Side-chain replacements in a minibinder against glycine cleavage system H protein

The target was the glycine cleavage system H protein from Polyphaga.

Target sequence: MVVQRFIMCAANSVTKARILNQCRKQMTNRLIHTSRWMFAERLYTNKHEWVEVDGETGTIGISQYAQEALGDVVYAQLPDVDTVLKQKDECGALESVKAASEVYSPISGKVIEKNLNIEETPSLINSSCYDKGWLFKVKLSNKEELSGLMTEEQYNDFVKTQEH

Starting binder: SHYATDQDVVDFFSLLIRLKVLKRNGLQNSQEFRNVRRQLERYLEKFRRAGHPRFERRRRHFRRVLQ

Structure prediction before any mutation:
Amino acid sequence: MVVQRFIMCAANSVTKARILNQCRKQMTNRLIHTSRWMFAERLYTNKHEWVEVDGETGTIGISQYAQEALGDVVYAQLPDVDTVLKQKDECGALESVKAASEVYSPISGKVIEKNLNIEETPSLINSSCYDKGWLFKVKLSNKEELSGLMTEEQYNDFVKTQEH
Amino acid sequence: SHYATDQDVVDFFSLLIRLKVLKRNGLQNSQEFRNVRRQLERYLEKFRRAGHPRFERRRRHFRRVLQ
């Protein structure tokens, strides 16, 4: 039965009726609740940095688009722990064989950690830019700055306009 | 003429990573640290002679790392 299958198939079902729409609302509430457990939504700059916020901690990296455009990363310059950053400060650099790319902080805060794994193995930025290839973490000093950053959907649209 | 190759860039940054690892492990007074630093200085001079804009713009940074 379509309604029972929809409820039992979780969030990947397609709705076609009022009863399915009511089940979708219940499933949407579960997805919202699950999304609260996964609040590390990435926000982006037009310089292709991202930040994921968890509490007062922001994790910073570069996007898939940026790491592909840069090519194989052979060296990473990261800000030192305790560095105080303002939004848009140049705080690091990524070196590939063909180019260097400056890293600008997407947010104001104090650096609390840098990723030593990418200092030793910079290619993690290429292979895992959203997970193992994060660059540094800050303690946020101004959470209002997050409202000026792009969501992933807005960023994807922005990237498409840059491909002209 | 003096040229810098893509392999020179790779070798430079590989040595720079090695230098930073030696510092982190407290080996900045070791013979290996001195040898790696000397090699890095040779690469920086090679890049200077070649007029490599990327290394010229960042030379102060790389010299600071070599300290």

All structures and changes in binding described here were computed predictions, not measurements.

Mutant 1. D6E lengthened an aspartate in the binder's helix 1 that lay against target V97. The predicted consequence for complex formation was no real difference, and the starting design remained the current lead. The glutamate met the same valine, which suggested that this contact had room for an extra methylene but little use for it.

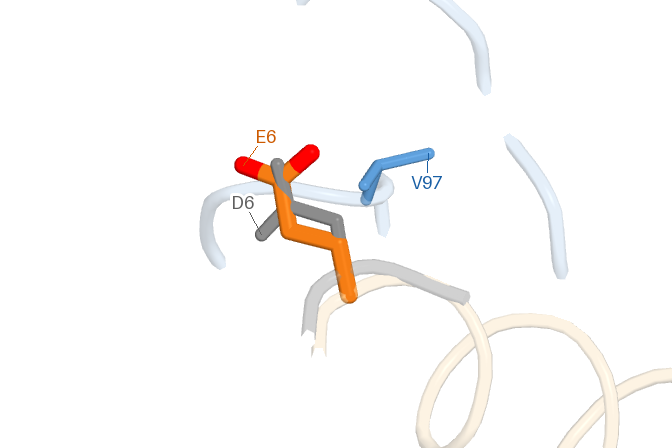
D6E beside target V97, with the old side chain in gray, the new one in orange and the target in blue. Each close-up shows one of several predicted models, with close polar atoms joined by dashes; some don't hold up in repeat predictions, and the text doesn't count them.

Mutant 2. R58K replaced a helix 3 arginine that formed a salt bridge with target E95. As far as modelled binding went, the replacement was neutral, and it was not kept. Lysine preserved the bridge, so that pairing apparently did not require a guanidinium group.

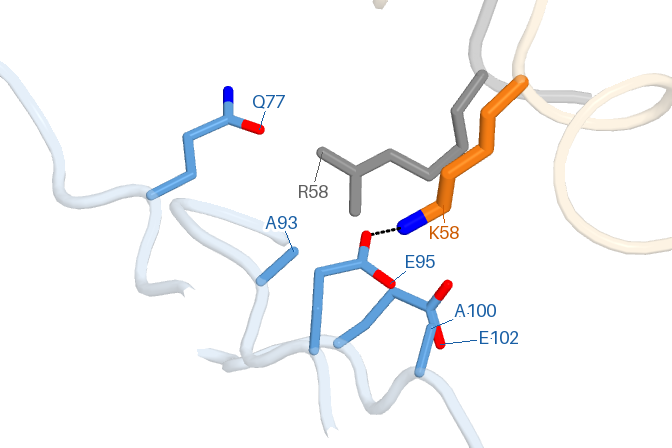
R58K with target Q77, A93, E95, A100 and E102.

Mutant 3. R24N+R57H+H61N+F62K altered helices 1 and 3 together. In helix 1, R24 had touched target L116 and formed salt bridges with E119 and E120. In helix 3, R57 had no persistent partner, H61 lay against target Q77 and hydrogen-bonded to it, and F62 grazed target E95. Predicted affinity after these replacements was sharply reduced, and the mutant was dropped. It could not be placed reliably on the target, leaving its contacts unknown. Losing polar interactions on both helices was a plausible cause, but no single replacement could be blamed.

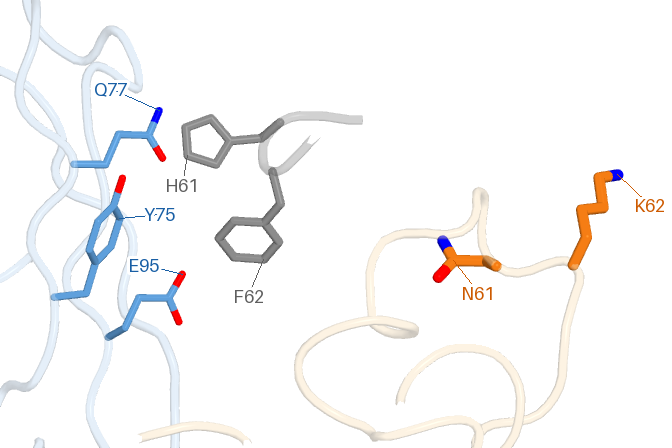
F62K and H61N, superimposed on the earlier design's pose, with target Y75, Q77 and E95.

Mutant 4. R57N put a short, neutral amide in place of a helix 3 arginine that had no lasting contact with the target. Once it was introduced, the binder was predicted to be neither tighter nor weaker, and the current lead stood. The asparagine found no partner either, consistent with the position contributing little in this background.

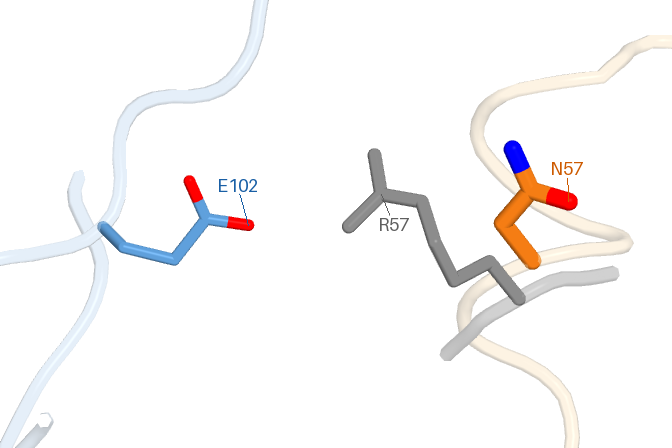
R57N near target E102.

Mutant 5. I17M changed a helix 1 isoleucine that rested against target E120 and P122. The mutant was predicted to bind far less strongly and was discarded. Methionine kept those neighbors and also reached target E119, while binder K20 gained a hydrogen bond to the backbone of target A76 and binder V21 lost touch with target E120. These shifts did not readily explain so large a loss. Possibly the compact, beta-branched isoleucine seated the helix better than a long, flexible chain could.

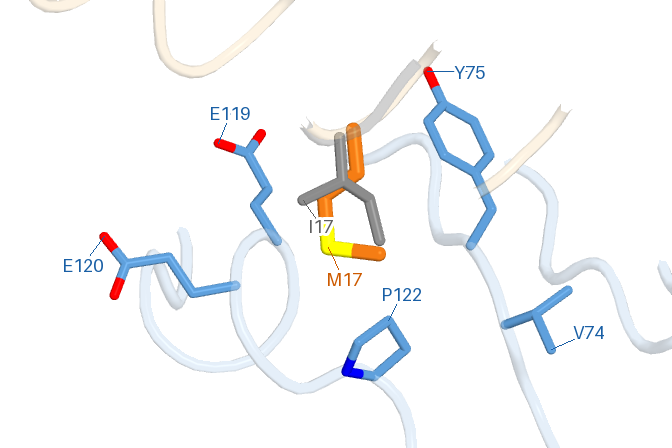
I17M among target V74, Y75, E119, E120 and P122.

Mutant 6. V21K placed a positive charge in helix 1, where valine had touched target E120. By the prediction it was likely a wash, and the valine stayed. The lysine only brushed E120, so the complementary charges seemed not to yield a useful pairing here.

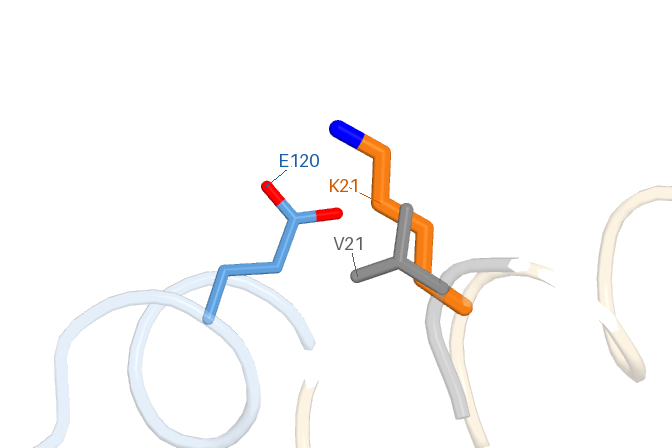
V21K beside target E120.

Mutant 7. R54I removed a well-connected helix 3 arginine, which formed a salt bridge with target E95, lay against A99 and hydrogen-bonded to the backbone of S96, V97 and A99. The computed effect on complex formation was negligible, and the current lead was retained. Isoleucine made no sustained contact, while binder H61 came to rest on target Y75. That may have compensated, or the arginine's polar network may have been worth less than its appearance suggested.

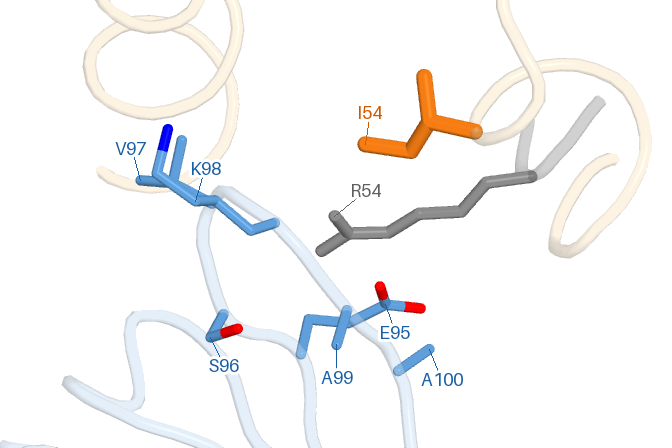
R54I alongside the target segment from E95 to A100.

Mutant 8. D6F+V9H+R24N+R54L changed three positions in helix 1 and one in helix 3. D6 and V9 had touched target V97, R24 had engaged target L116, E119 and E120, and R54 had held target E95 and the backbone just beyond it. For predicted binding, the combination was detrimental, and it was set aside. F6 and H9 still met V97, but N24 lost hold of the target and L54 only skimmed target V97, K98 and A99. Binder R57 picked up a salt bridge to target E95 and contact with A100. Lost charge pairing at position 24 was a reasonable suspect, although R24N was not tested alone.

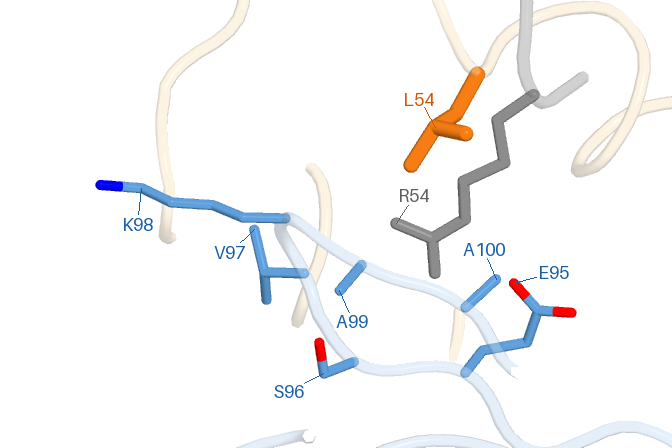
R54L alongside target E95, S96, V97, K98, A99 and A100.

Mutant 9. E56P put proline into helix 3 at a glutamate with no regular target partner. Predicted affinity improved, and this mutant became the current lead. The proline also stayed out of the interface, but binder H61 gained contact with target Y75. That contact had appeared with R54I too, without a net benefit, so it was an incomplete explanation. Proline may have adjusted the helix by restricting its backbone, or removing a negative charge may have suited the acidic target surface.

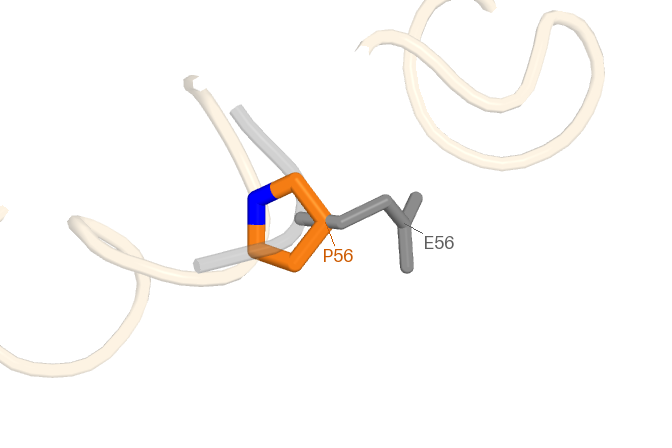
E56P in the binder, with no target residue near enough to show.

Mutant 10. V21K+L27E+R59E+R60K combined replacements in helix 1, the following loop and helix 3. Of the old residues, only V21 had consistently touched the target, at E120. With these in place, the binder became tighter in the prediction, and all four were carried forward. K21 lay against target E120, the other three remained off the interface, and binder R58 gained contact with target A100. Lysine beside glutamate made chemical sense, but V21K alone had been neutral in the starting design, so the gain could be assigned only to the set.

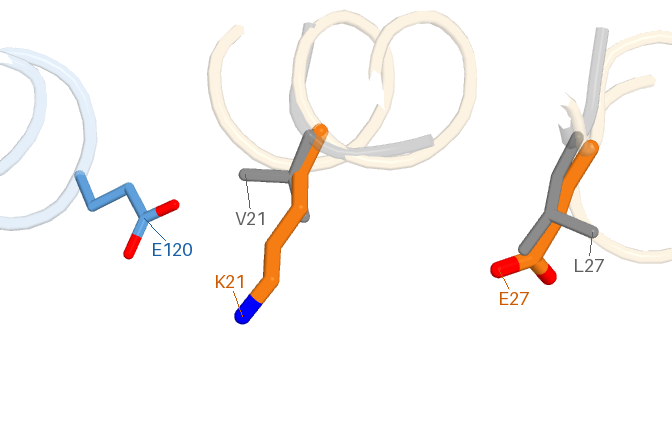
V21K and L27E, shown with target E120.

Mutant 11. V9L enlarged a helix 1 valine that by now only grazed target S96 and V97. The mutant was expected to bind about as strongly as the current lead and was not adopted. Leucine made fuller contact with V97, but a little more hydrophobic packing against this loop apparently added nothing useful.

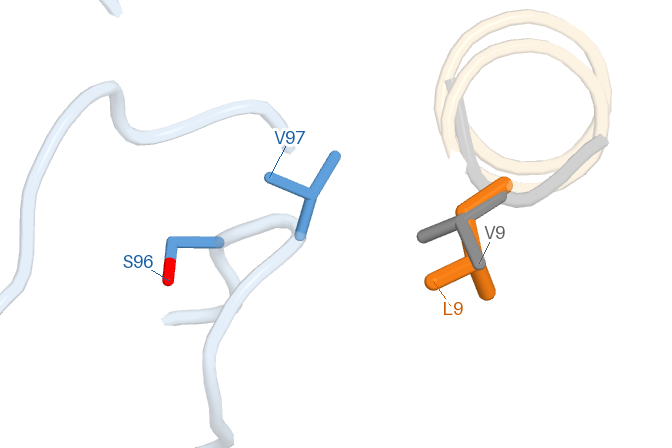
V9L next to target S96 and V97.

Mutant 12. R58M took the charge off a helix 3 residue that, in the current lead, hydrogen-bonded to target Q77, formed a salt bridge with E95 and lay against E95 and A100. The prediction made it a likely improvement, and it was kept. Methionine itself had no stable target contact. Instead, binder R57 paired with target E95 and touched A100, and binder K20 gained a hydrogen bond to target Y75, while binder H61 lost its hydrogen bond to Y75 and its contact with Q77. Removing the charge, which the earlier lysine had preserved, may have freed E95 for R57 and let the binder settle more favorably.

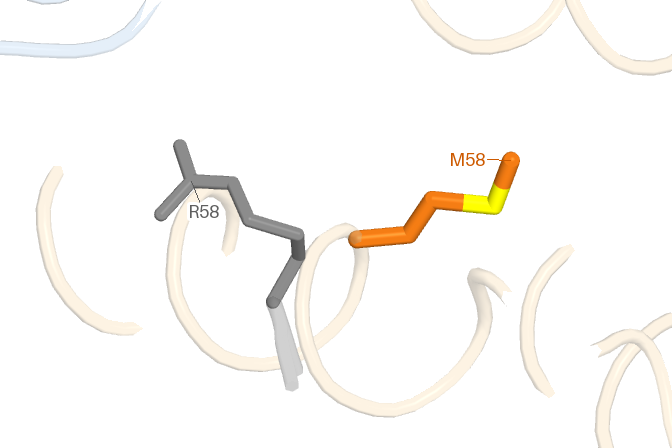
R58M, with the old binder superimposed on the new pose and no target residue near enough to show.

Mutant 13. E27K reversed the charge of a binder loop residue that did not engage the target. It made no appreciable difference to modelled complex formation, so the glutamate stayed. Lysine was equally unengaged, suggesting that the sign of the charge here mattered little.

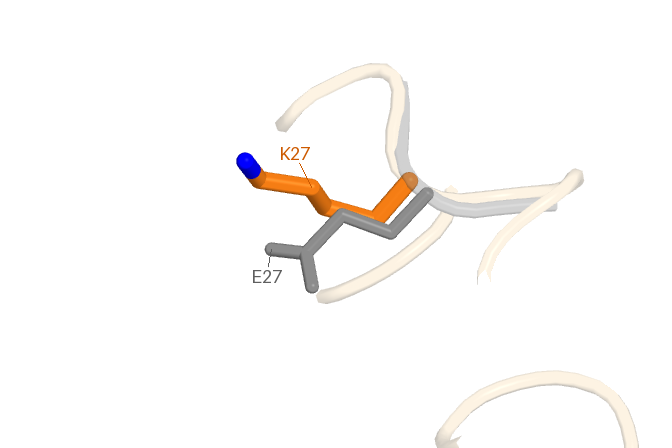
E27K in the binder, with no target residue within drawing distance.

Mutant 14. F13Y added a hydroxyl to the helix 1 ring that sat against target V74, Y75 and E95. In terms of predicted binding, the replacement was neutral, and phenylalanine was retained. Tyrosine covered the same strand residues, so the shared aromatic ring probably supplied the useful contact.

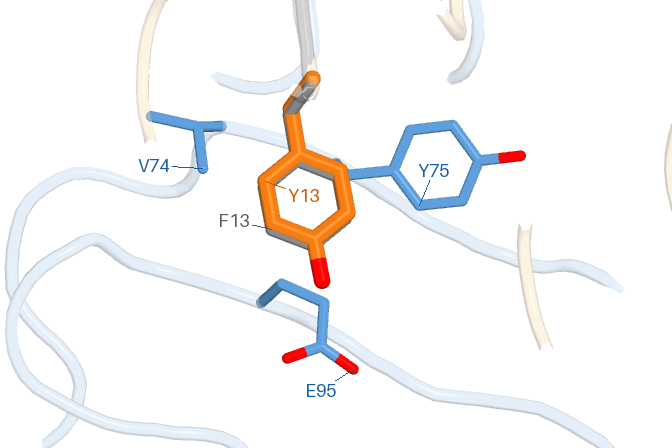
F13Y against target V74, Y75 and E95.

Mutant 15. V36T made a helix 2 position more polar, at a valine with no enduring target contact. Computed affinity was essentially unchanged, and the replacement was left out. Threonine likewise stayed clear of the interface, and its similar size and branching presumably made it easy to accommodate.

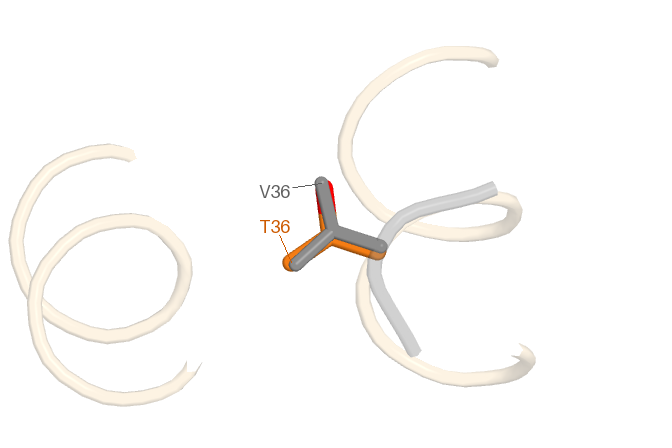
V36T in the binder, with no target residue close enough to appear.

Mutant 16. D6I+I17E+R54A+R57I changed both contacting helices. In helix 1, D6 had touched target V97, and I17 had nestled against target Y75, E120 and P122. In helix 3, R54 had held target E95 and the backbone of S96, V97 and A99, while R57 had paired with target E95 and E102 and touched A100. Once these replacements were made, the binder was predicted to be much weaker, and the current lead stood. No trustworthy arrangement of the complex emerged from which to read contacts. A carboxylate near target E120 could have been repelled, and losing both arginines could have left E95 without a charged partner, but the effects were not separable.

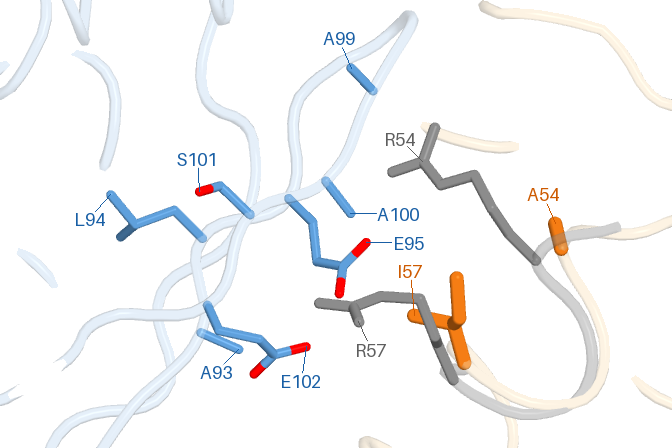
R54A and R57I, superimposed on the earlier design's pose, with target residues including E95, A99, A100 and E102.

Mutant 17. K20Q neutralized a helix 1 lysine that hydrogen-bonded to target Y75 and formed a salt bridge with E119. The modelled result was most likely a wash, and lysine was kept. Glutamine hydrogen-bonded to both Y75 and E119, suggesting that a neutral polar group could stand in for the charge.

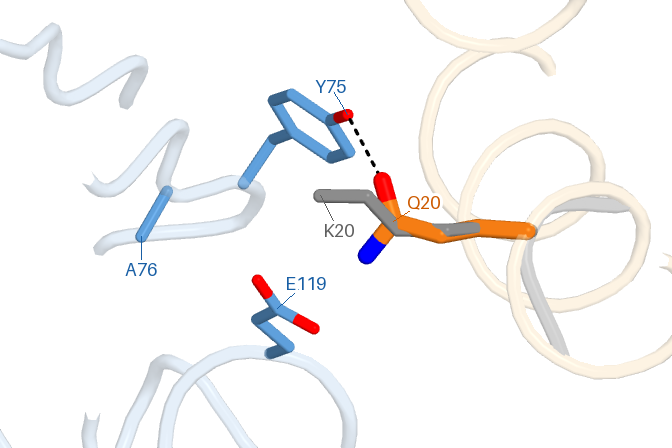
K20Q with target Y75, A76 and E119.

The best design overall was mutant 12, which carried V21K+L27E+E56P+R58M+R59E+R60K relative to the start. It was predicted to bind far better than the starting binder, and its interface was modelled with confidence.

Final binder: SHYATDQDVVDFFSLLIRLKKLKRNGEQNSQEFRNVRRQLERYLEKFRRAGHPRFPRMEKHFRRVLQ

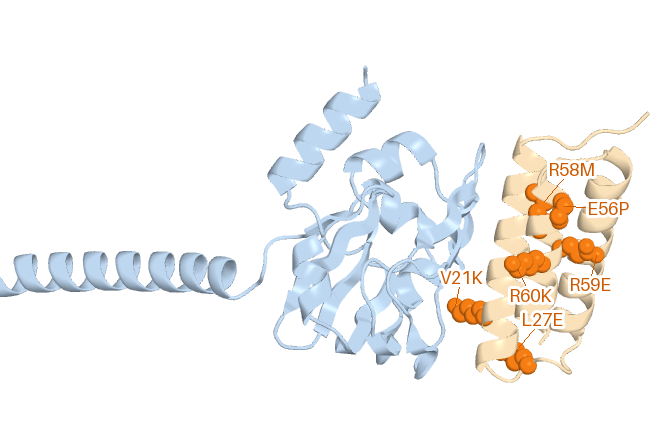
The whole final complex, with the target in pale blue, the binder in pale orange and the side chains that differ from the start as orange spheres.

Taken together, the predictions favored a helix 1 with a hydrophobic center and basic residues toward its end. Binder F13, L16 and I17 gathered around target Y75, with F13 extending to V74 and E95, and I17 to E120 and P122. Position 13 accepted either phenylalanine or tyrosine, whereas position 17 strongly preferred isoleucine to methionine. Binder K20, K21 and R24 formed salt bridges with the target's acidic E119 and E120 patch, although glutamine served equally well at position 20. Binder D6 and V10 met target V97, where modestly larger side chains at positions 6 and 9 had brought no gain.

On helix 3, the predictions favored positive charge facing target E95 and E102, supplied by R54 and R57, together with proline at 56 and methionine over arginine at 58. Binder H61 contacted target Y75 and E95, and binder R64 reached target Q77. Neither P56 nor M58 held the target directly, so their benefit was probably indirect. The clearest thing to avoid was methionine at 17. The predictions also disfavored the combinations that removed R24, and the one that made position 17 acidic while removing both R54 and R57, though those warnings applied to whole sets of replacements.